Reshaping an Antibody Interface on a Nucleotidyltransferase-Domain Protein, Edit by Edit

The target is a polymerase beta nucleotidyltransferase domain-containing protein from an unclassified member of the Spirochaetota. The binder is an antibody Fv, a VH paired with a VL.

Target sequence: MDKILIDISKIIQRILSNNKVPLNKIILFGSRAKGTNFYNSDFDLLLMIEIKLNRTQKAVLAKKIRNELADLYLKNRITSGTDIIIRTPAEAEEFRSLAFSVTAQALKEGKVIWPLK
Starting VH and VL sequences: VH: DVQLQESGPSLVKPSQTLSLTCSVTGDSITKGRWSWIRKFPGNRLEYMGFVDDSGSAEYNPSLKSRISITRDTSKNQYYLDLNSVTTEDTATYYCANLKKAYWGQGTLVTVSA VL: DIVLTQSPATLSVTPGNSVSLSCRASQSIDVRLHWYQQKSHESPRLLIKYAIYLESGIPSRFSGSGSGTDFTLSINSVETEDFGMYFCQQSFTELTTFGGGTKLEIK

Predicted starting complex, target first:
Amino acid sequence: MDKILIDISKIIQRILSNNKVPLNKIILFGSRAKGTNFYNSDFDLLLMIEIKLNRTQKAVLAKKIRNELADLYLKNRITSGTDIIIRTPAEAEEFRSLAFSVTAQALKEGKVIWPLK
Amino acid sequence: DVQLQESGPSLVKPSQTLSLTCSVTGDSITKGRWSWIRKFPGNRLEYMGFVDDSGSAEYNPSLKSRISITRDTSKNQYYLDLNSVTTEDTATYYCANLKKAYWGQGTLVTVSA
Amino acid sequence: DIVLTQSPATLSVTPGNSVSLSCRASQSIDVRLHWYQQKSHESPRLLIKYAIYLESGIPSRFSGSGSGTDFTLSINSVETEDFGMYFCQQSFTELTTFGGGTKLEIK
């Protein structure tokens, strides 16, 4: 697995731990998961978490993650952005039947980057 | 509502196989981890193992040589087989899904000659 | 293998007083620690998940704290229905483990 994805995963794990949000898994989706990406394509990430957060809590957590990833990208001369979706398994199950749901597509076509087996 | 119900013998002789069934209603055993847990007469809990959504099982190393956990998704049931029991296997046996906080009522199994 | 050590083994309390129960892990388990209550002749009941999150339907007099290796279950103003066994359980590893339990009994 690419070094940058390992580093992204480590940053996300640390941020969630510091905020006492138990992480279930990290799923890469979109063009990078399909192998159709350009060098500067965004990192599209679905974070599966074990406890329910409201919209504001998700936004705060996502902002913390994007800020630290921006530092990582700068150090590695990466111009990509990051899109973050945060769901519990129960929320993800609700979205599974929706044909146009980004969450459903991430679950169907995404690549689990953490945990590694 | 989800219900887990243990069934099987209440008395098993030493050296025999203890076989229990967990019948699940209100949810499907095709998803998640479905466990067996036992409570000894000293109020000590022991996690025995699980069967997961792939049908694979994992076992407490202390039991690994004599335990089997299996499922039948068509009946929505999963099973415990514990071979070569001794009086030290006397306990209340629970089926459970810990992530969903589902527990059966428990069934006391006594191992005695 | 992760060992969970609960203390004290037995705690005697007069109803109305507050208590704290300790669970210590042999290595860091982050916040993947859960608290259960088991009364006589009942199945275990989940009280607190992931160290601090109160399970739905559990009275607010129960609370959890800690992360890493040291965890505490607190009961503010113990009621008569609170007497029984309390167990911690870790979900950090694929195979979970339980602590040895604390018996909460009437003084």
């Amino acid at each position: 697995m690419d070094k940058i994805l390992i580093d992204i995963s480590k940053i996300i794990q640390r941020i969630l731990s510091n905020n006492k949000v138990p992480l279930n898994k990290i799923i890469l989706f979109g063009s990078r998961a399909k192998g159709t990406n350009f060098y500067n394509s965004d990192f599209d990430l679905l974070l599966m978490i074990e406890i329910k957060l409201n919209r504001t809590q998700k936004a705060v957590l996502a902002k913390k993650i994007r800020n630290e990833l921006a530092d990582l990208y700068l150090k590695n001369r990466i111009t990509s952005g990051t899109d973050i979706i945060i769901r519990t398994p129960a929320e993800a199950e609700e979205f599974r039947s929706l044909a146009f749901s980004v969450t459903a597509q991430a679950l169907k076509e995404g690549k689990v980057i953490w945990p590694l087996k | 509502d989800v219900q887990l119900q243990e069934s099987g013998p209440s008395l098993v002789k030493p050296s025999q196989t203890l076989s229990l069934t967990c019948s699940v209603t209100g949810d499907s055993i095709t998803k998640g981890r479905w466990s067996w847990i036992r409570k000894f007469p000293g109020n000590r809990l022991e996690y025995m193992g699980f069967v997961d959504d792939s049908g694979s099982a994992e076992y407490n190393p202390s039991l690994k040589s004599r335990i089997s956990i299996t499922r039948d998704t068509s009946k929505n049931q999963y099973y415990l087989d514990l071979n070569s029991v001794t009086t030290e296997d006397t306990a209340t046996y629970y089926c459970a899904n810990l992530k969903k906080a589902y527990w059966g009522q428990g069934t006391l199994v006594t191992v005695s000659a | 293998d992760i060992v969970l050590t609960q203390s004290p083994a037995t705690l005697s309390v007069t109803p109305g007083n507050s208590v704290s129960l300790s669970c210590r892990a042999s290595q860091s388990i982050d916040v993947r620690l859960h608290w259960y209550q088991q009364k006589s002749h009942e199945s275990p009941r989940l009280l607190i998940k992931y160290a601090i999150y109160l399970e739905s339907g559990i009275p607010s007099r129960f609370s959890g704290s800690g992360s890493g290796t040291d965890f505490t279950l607190s009961i503010n103003s113990v009621e008569t229905e609170d007497f029984g066994m309390y167990f911690c359980q870790q979900s950090f590893t694929e195979l979970t483990t339980f602590g040895g339990g604390t018996k909460l009994e009437i003084k």

Structures and outcomes alike were computed by a prediction model, not measured in an assay, so whether any of these designs really binds is unknown. Residues are numbered sequentially along each chain.

The site on the target combines helix residues Ser17, Pro89 and Glu93, strand residues Asn24 and Trp114, and a loop surface formed by Lys20, Val21, Pro22, Leu23, Glu50 and Ile51. It therefore offers greasy patches, charges of both signs and exposed backbone.

In the starting model, VH Lys99 in CDR-H3 formed a salt bridge with target Glu50. The other main contacts came from VL. In CDR-L1, Asp30 hydrogen-bonded to Ser17, Val31 lay against Lys20 and Pro22, and the Arg32 side chain hydrogen-bonded to the backbone of Leu23. In CDR-L2, Tyr50 covered Pro22 and Glu50, Ile52 touched Lys20, and Tyr53 rested on Ile51 while its side chain hydrogen-bonded to the backbone of Lys20.

Each trial below changed one or more binder residues in the incumbent, the best design so far. An edit was carried forward only if its trial produced a new incumbent.

1. The first trial combined VH Lys99→Phe with VL Asp30→Ser, Arg32→Lys and Tyr50→Leu. The old residues supplied, in turn, the salt bridge to Glu50, the hydrogen bond to Ser17, the bond to the Leu23 backbone and the cover over Pro22 and Glu50. Together the edits were predicted to be strongly damaging, and the starting design remained the incumbent. The model could not place the new side chains reliably. One likely factor is that Phe, being uncharged, cannot replace the salt bridge, though the four effects cannot be separated.

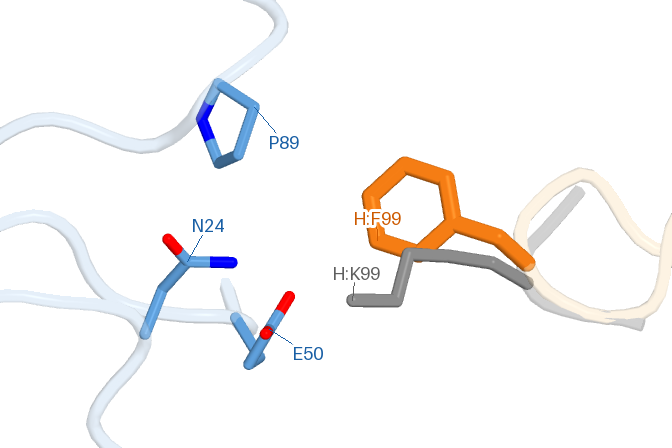
VH Lys99→Phe, with the old side chain in gray, the new one in orange and target residues Asn24, Glu50 and Pro89 in blue; the variant is laid onto the earlier design's pose. The close-ups each come from a single predicted structure, whose polar contacts are dashed; only those that persist from model to model count as bonds in the text.

2. Two edits were made to the starting design: VH Lys99→Tyr and VL Tyr50→Trp. Lys99 held the salt bridge to Glu50, and Tyr50 lay over Pro22 and the same Glu50. The pair was predicted to improve binding, so both edits were carried forward. Tyr99 exchanged the salt bridge for a hydrogen bond to Glu50 plus direct packing against it, while Trp50 kept its predecessor's contacts. A plausible reason is that larger aromatic surfaces cover this corner better while Tyr still offers a polar group. The trial does not show which edit mattered more.

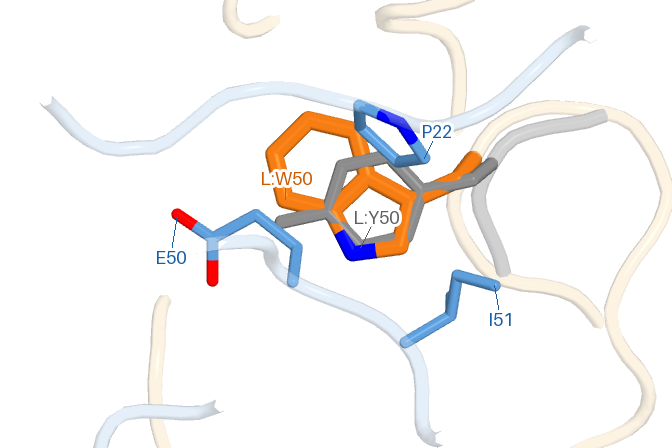
VL Tyr50→Trp beside target residues Pro22, Glu50 and Ile51.

3. Four VL edits came next: Val31→Thr, Arg32→Gln, Trp50→Gln and Tyr53→Leu. In the incumbent, Val31 touched Lys20 and Pro22, Arg32 bonded to the Leu23 backbone, Trp50 covered Pro22 and Glu50, and Tyr53 joined the Lys20 backbone to the Ile51 surface. The set was predicted to diminish binding greatly, and the incumbent stood. None of the four replacements had a dependable position in the model. Loss of aromatic surface at 50 and 53 may have contributed, but the trial cannot apportion the damage.

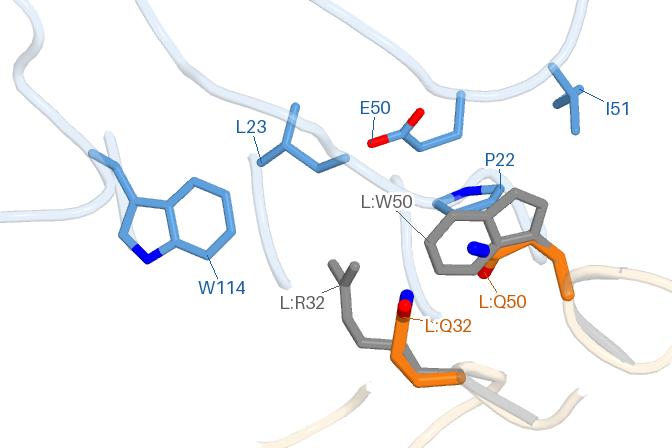
VL Trp50→Gln and Arg32→Gln near target residues Pro22, Leu23, Glu50, Ile51 and Trp114, with the variant laid onto the earlier design's pose.

4. This trial joined VL Val31→Leu, Ile52→Val, Tyr53→Trp and Glu94→Arg. Val31 and Ile52 both touched Lys20, Val31 also reached Pro22, and Tyr53 contacted the Lys20 backbone and Ile51. Glu94, in CDR-L3, had no lasting contact with the target. The combination was predicted to boost binding, and all four edits entered the incumbent. Leu31 now reached Val21 as well as Lys20 and Pro22, and Trp53 preserved both of Tyr53's interactions. Val52 only grazed Lys20, and Arg94 remained without a clear partner. The longer Leu side chain probably fills the Val21–Pro22 patch better, although its share of the gain was not isolated.

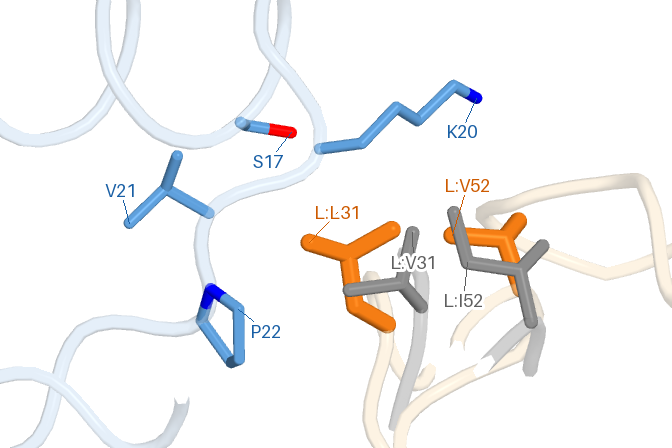
VL Val31→Leu and Ile52→Val beside target residues Ser17, Lys20, Val21 and Pro22.

5. VH Tyr99→Asn was paired with VL Arg32→Leu. Tyr99 both hydrogen-bonded to Glu50 and packed against it, while Arg32 held the Leu23 backbone. The double edit was predicted to impair binding severely, leaving the incumbent unchanged. Neither new side chain was placed with confidence. Asn is polar but lacks an aromatic ring, and Leu has no side-chain group for hydrogen bonding, so either change could have contributed.

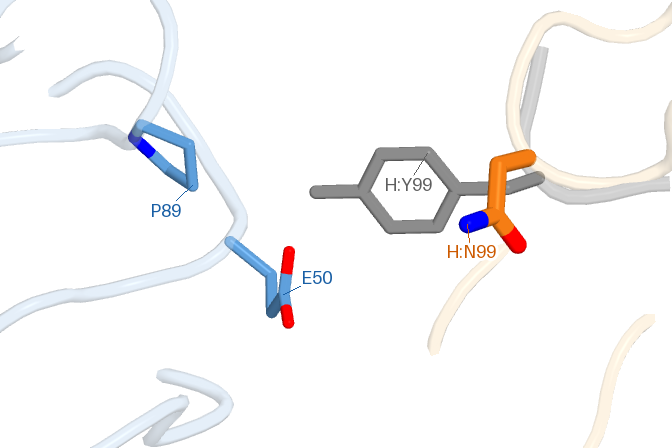
VH Tyr99→Asn near target residues Glu50 and Pro89, with the variant laid onto the earlier design's pose.

6. VH Tyr99→Phe was tried with VL Leu31→Asn, Arg32→Tyr and Trp53→Phe. The residues being replaced made the Glu50 contact, the Lys20–Val21–Pro22 packing, the bond to the Leu23 backbone, and the paired contacts with the Lys20 backbone and Ile51. The result was predicted to be heavily damaging, and none of the edits was kept. The new contacts could not be resolved. Phe at 99 and 53 retains a ring but has no side-chain hydrogen-bonding group, a possible part of the loss.

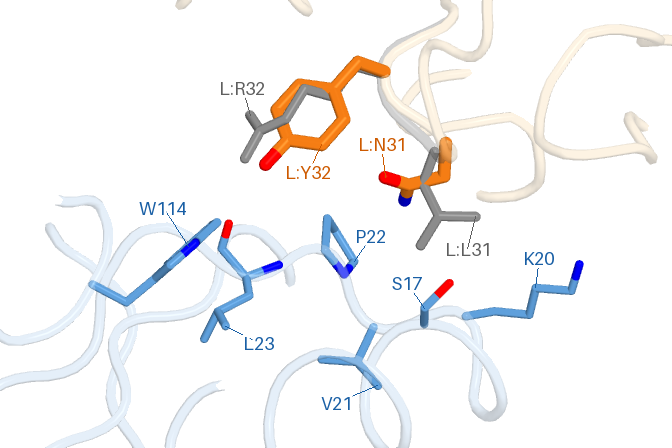
VL Leu31→Asn and Arg32→Tyr near target residues Ser17, Lys20, Val21, Pro22, Leu23 and Trp114, with the variant laid onto the earlier design's pose.

7. VH Lys31→His, in CDR-H1, accompanied VL Asp30→Tyr. Lys31 made slight contact with Glu93, and Asp30 hydrogen-bonded to Ser17. Binding was predicted to fall sharply, so the incumbent was retained. His31 had no stable target contact. Tyr30 left Ser17 for a hydrogen bond to Gln13 and packing against Gln13 and Trp114, while Leu31 gained contact with Ser17. More contacts did not mean a better prediction here; the small, acidic Asp may suit the spot better than a bulky ring, though the His edit clouds that reading.

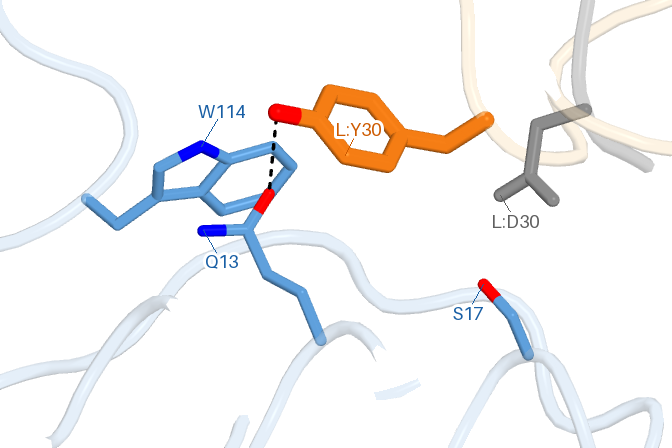
VL Asp30→Tyr beside target residues Gln13, Ser17 and Trp114.

8. A single edit, VL Trp53→Leu, tested the residue that packed against Ile51 and hydrogen-bonded to the Lys20 backbone. It was predicted to be strongly damaging, and Trp53 stayed. The model gave no trustworthy placement for Leu53. Leu is hydrophobic but has neither an aromatic ring nor a polar side-chain group, so it probably cannot do both of Trp's jobs.

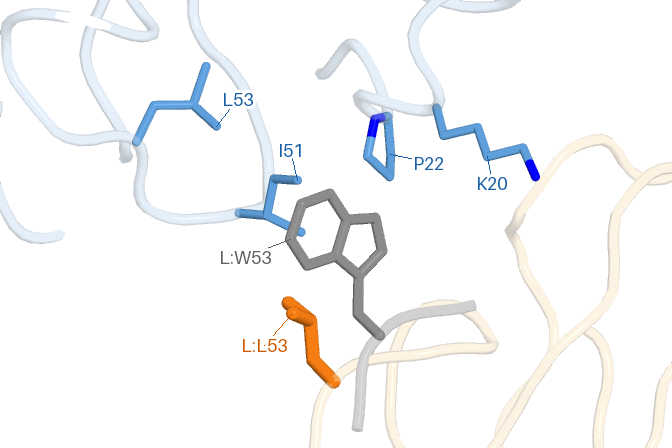
VL Trp53→Leu near target residues Lys20, Pro22, Ile51 and Leu53.

9. VL Arg32→Tyr was combined with Val52→Ile, the latter restoring the starting residue. Arg32 bonded to the Leu23 backbone, and Val52 lightly touched Lys20. The pair was predicted to impair binding, a clear loss but a smaller one than in the previous trial, and neither edit was adopted. Tyr32 kept the bond to the Leu23 backbone, and Ile52 made fuller contact with Lys20. The listed contacts therefore do not explain the decline.

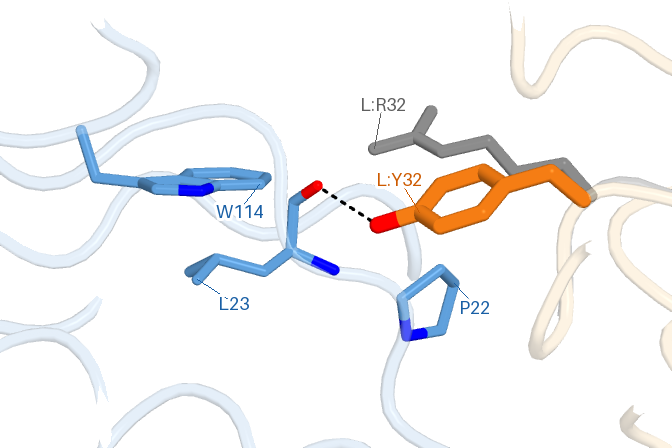
VL Arg32→Tyr beside target residues Pro22, Leu23 and Trp114.

10. VL Leu31→Gly was made alone, at the residue covering Lys20, Val21 and Pro22. The edit was predicted to diminish binding greatly, and Leu31 was retained. Gly31 left the target patch without a steady contact, and neighboring Asp30 also lost its hydrogen bond to Ser17. Having no side chain, Gly leaves the hydrophobic patch uncovered, which probably accounts for part of the loss.

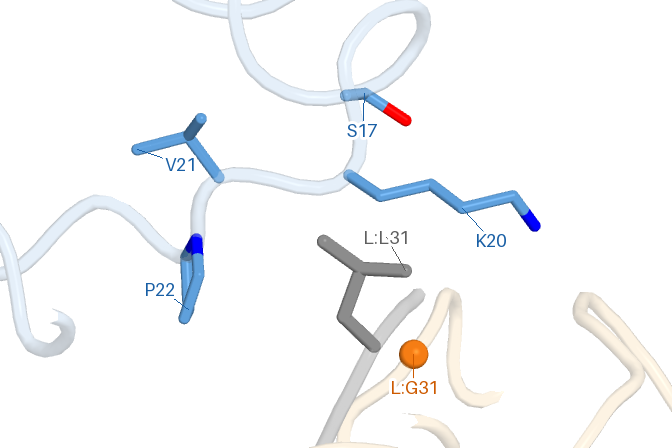
VL Leu31→Gly beside target residues Ser17, Lys20, Val21 and Pro22.

11. VL Phe92→Gln was another single edit, this time in CDR-L3. Phe92 had no lasting contact with the target. The change was predicted to be advantageous, and Gln92 joined the incumbent. It made no steady target contact either, so the interface does not explain the gain. An indirect effect within the antibody is possible, but nothing in the contacts demonstrates one.

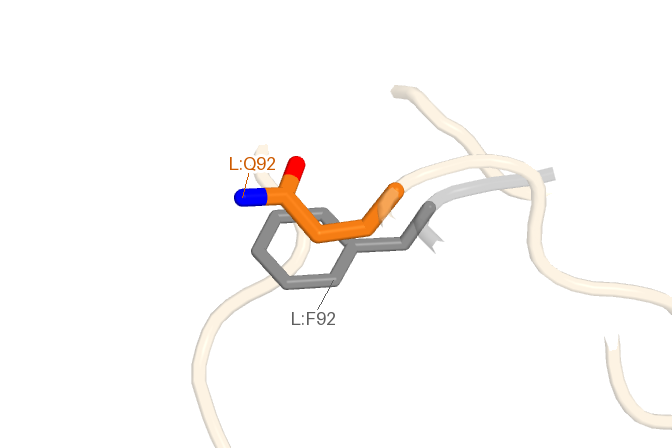
VL Phe92→Gln, with no target residue close enough to be drawn.

12. VH Tyr99→His came with VL Arg32→Val. Tyr99 bonded to and packed against Glu50, and Arg32 bonded to the Leu23 backbone. The two edits were predicted to be severely damaging, so both original residues remained. Their replacements could not be positioned reliably. Val cannot make a side-chain hydrogen bond to Leu23, a likely contributor, but the effect of His99 was not tested separately.

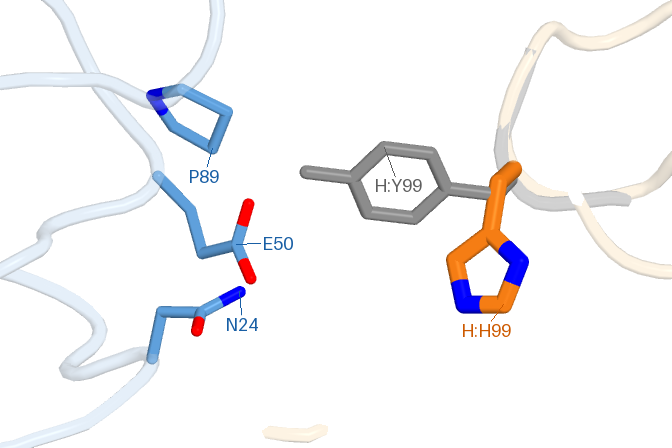
VH Tyr99→His near target residues Asn24, Glu50 and Pro89, with the variant laid onto the earlier design's pose.

13. Two neighbors in CDR-L1 changed together: VL Asp30→Tyr and Arg32→Ile. Asp30 supplied the hydrogen bond to Ser17, and Arg32 the one to the Leu23 backbone. A large loss of binding was predicted, and the incumbent held. The model settled on no clear contacts for either new residue. Replacing two charged side chains with a bulky ring and a purely hydrophobic group probably removes useful polar interactions.

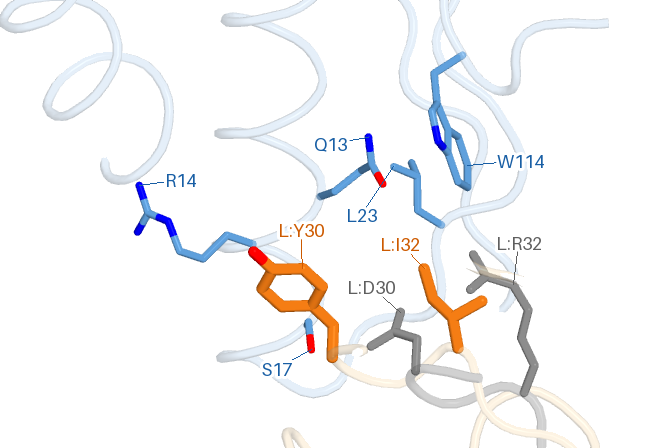
VL Asp30→Tyr and Arg32→Ile near target residues Gln13, Arg14, Ser17, Leu23 and Trp114.

14. VL Trp50→Arg was tested alone. In the incumbent, Trp50 spread across Pro22, Glu50 and Ile51. The edit was predicted to impair binding severely, and Trp50 was kept. Arg50 had no reliably modelled contacts. Its positive charge might have been expected to suit Glu50, so the outcome suggests that the broad aromatic surface matters more here than opposite charge.

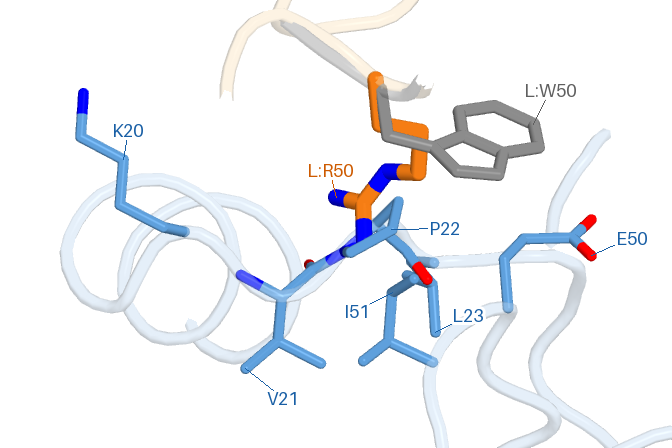
VL Trp50→Arg near target residues Lys20, Val21, Pro22, Leu23, Glu50 and Ile51, with the variant laid onto the earlier design's pose.

15. VL Arg32→Lys kept the positive charge at the residue that held the Leu23 backbone. This single edit was predicted to be strongly damaging, and Arg32 remained. Lys32 made no steady contact with the target, and Val52 lost its packing against Lys20. Positive charge alone was evidently not enough in the model; the different shape and hydrogen-bonding capacity of Arg probably matter.

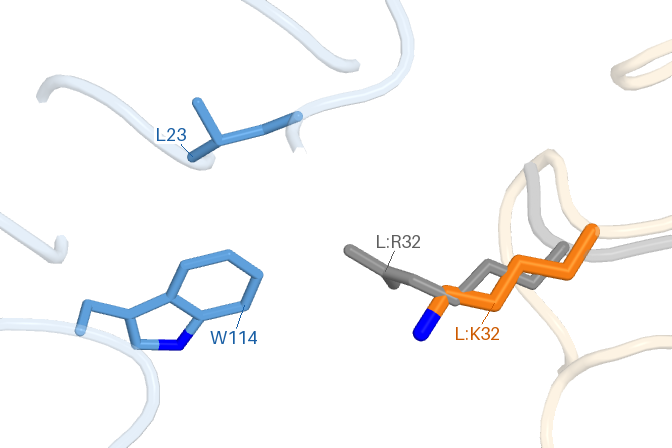
VL Arg32→Lys beside target residues Leu23 and Trp114.

16. VL Leu31→Glu put an acidic side chain where Leu31 had covered Lys20, Val21 and Pro22. Alone, it was predicted to reduce binding greatly, and it was not carried forward. The position of Glu31 was too uncertain to assign contacts. Although Lys20 could attract a negative charge, placing that charge beside Val21 and Pro22 is probably costly.

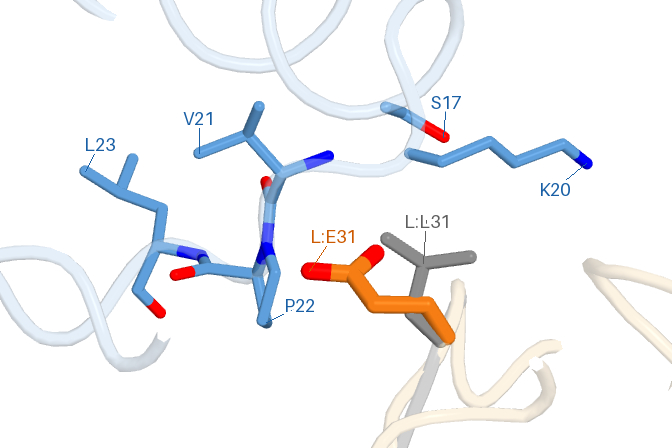
VL Leu31→Glu near target residues Ser17, Lys20, Val21, Pro22 and Leu23, with the variant laid onto the earlier design's pose.

17. VH Tyr99→Phe was joined by VL Val52→Leu. Tyr99 hydrogen-bonded to and packed against Glu50, and Val52 lay against Lys20. The pair was predicted to be highly damaging, leaving the incumbent in place. Neither replacement had a dependable set of contacts. Phe lacks Tyr's hydroxyl, so losing the bond to Glu50 is a reasonable partial explanation, with the contribution of Leu52 unknown.

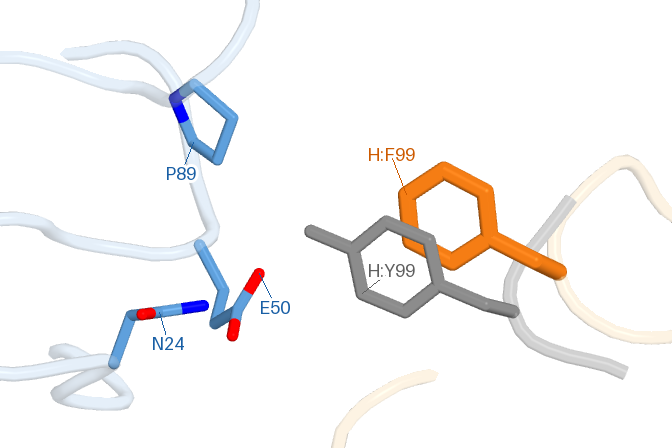
VH Tyr99→Phe near target residues Asn24, Glu50 and Pro89.

18. VH Tyr99→Phe was paired with VL Leu31→Phe. Tyr99 made its polar and packing contacts with Glu50, while Leu31 covered Lys20, Val21 and Pro22. Binding was predicted to drop steeply, and neither edit was accepted. Phe99 still packed against Glu50 but lost the hydrogen bond. Phe31 added Ser17 to Leu31's contacts, and Trp53 gained target Leu53, yet Arg32 lost its bond to the Leu23 backbone. The lost polar contacts may outweigh the added hydrophobic ones.

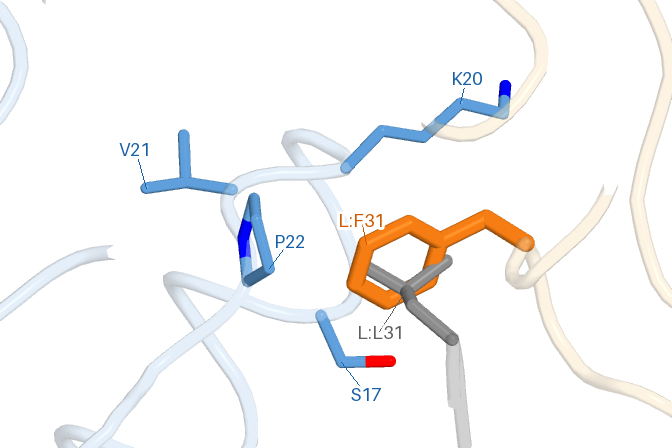
VL Leu31→Phe beside target residues Ser17, Lys20, Val21 and Pro22.

The overall best was the design formed in trial 11. It carried VH Lys99→Tyr and VL Val31→Leu, Tyr50→Trp, Ile52→Val, Tyr53→Trp, Phe92→Gln and Glu94→Arg. It was predicted to be far better than the starting design, with moderate confidence in its modelled interface.

Final VH and VL sequences: VH: DVQLQESGPSLVKPSQTLSLTCSVTGDSITKGRWSWIRKFPGNRLEYMGFVDDSGSAEYNPSLKSRISITRDTSKNQYYLDLNSVTTEDTATYYCANLYKAYWGQGTLVTVSA VL: DIVLTQSPATLSVTPGNSVSLSCRASQSIDLRLHWYQQKSHESPRLLIKWAVWLESGIPSRFSGSGSGTDFTLSINSVETEDFGMYFCQQSQTRLTTFGGGTKLEIK

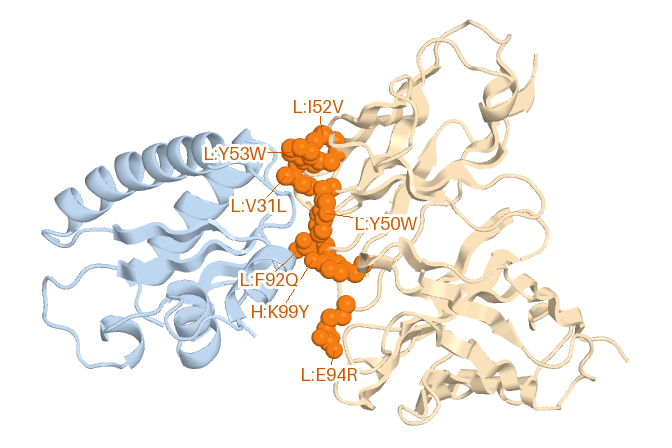
The whole final complex, with the target in pale blue, the binder in pale orange and the side chains that differ from the start shown as orange spheres.

What this target wants, as far as the predictions can say, is aromatic and hydrophobic cover combined with well-placed polar groups. At VL 50, they favor a broad aromatic residue over Pro22, Glu50 and Ile51: Trp was in the best design, and Arg alone was strongly disfavored. At VL 53, they favor an aromatic side chain that can also hydrogen-bond to the Lys20 backbone. Trp did both, while Leu alone did poorly; Phe failed only in company.

VL 31 favors a mid-sized hydrophobic residue against Lys20, Val21 and Pro22. Leu served well, while Gly and Glu were each damaging alone. Thr, Asn and Phe appeared only in losing combinations, so their individual effects remain open.

VL 32 favors Arg, whose side chain reaches the Leu23 backbone. Lys alone was strongly disfavored, and every other replacement belonged to a losing set. Tyr kept the bond in one such set, so that bond cannot be the whole story. VL Asp30 is worth keeping for its link to Ser17, although its replacements were never tested alone.

At VH 99, Tyr is favored for combining packing with a hydrogen bond to Glu50. Phe, Asn and His all appeared in losing combinations, which makes them poor bets rather than proven faults. At VL 52, Val belongs to the best design, but its advantage over Ile or Leu was not isolated. Gln at VL 92 was favored without a contact to explain it, and the separate value of Arg at VL 94 is unknown.

The predictions therefore favor keeping the aromatic cover and its polar anchors together, avoiding charge or empty space at VL 31, and not assuming that a like-charged substitute or a longer list of contacts will make a better binder.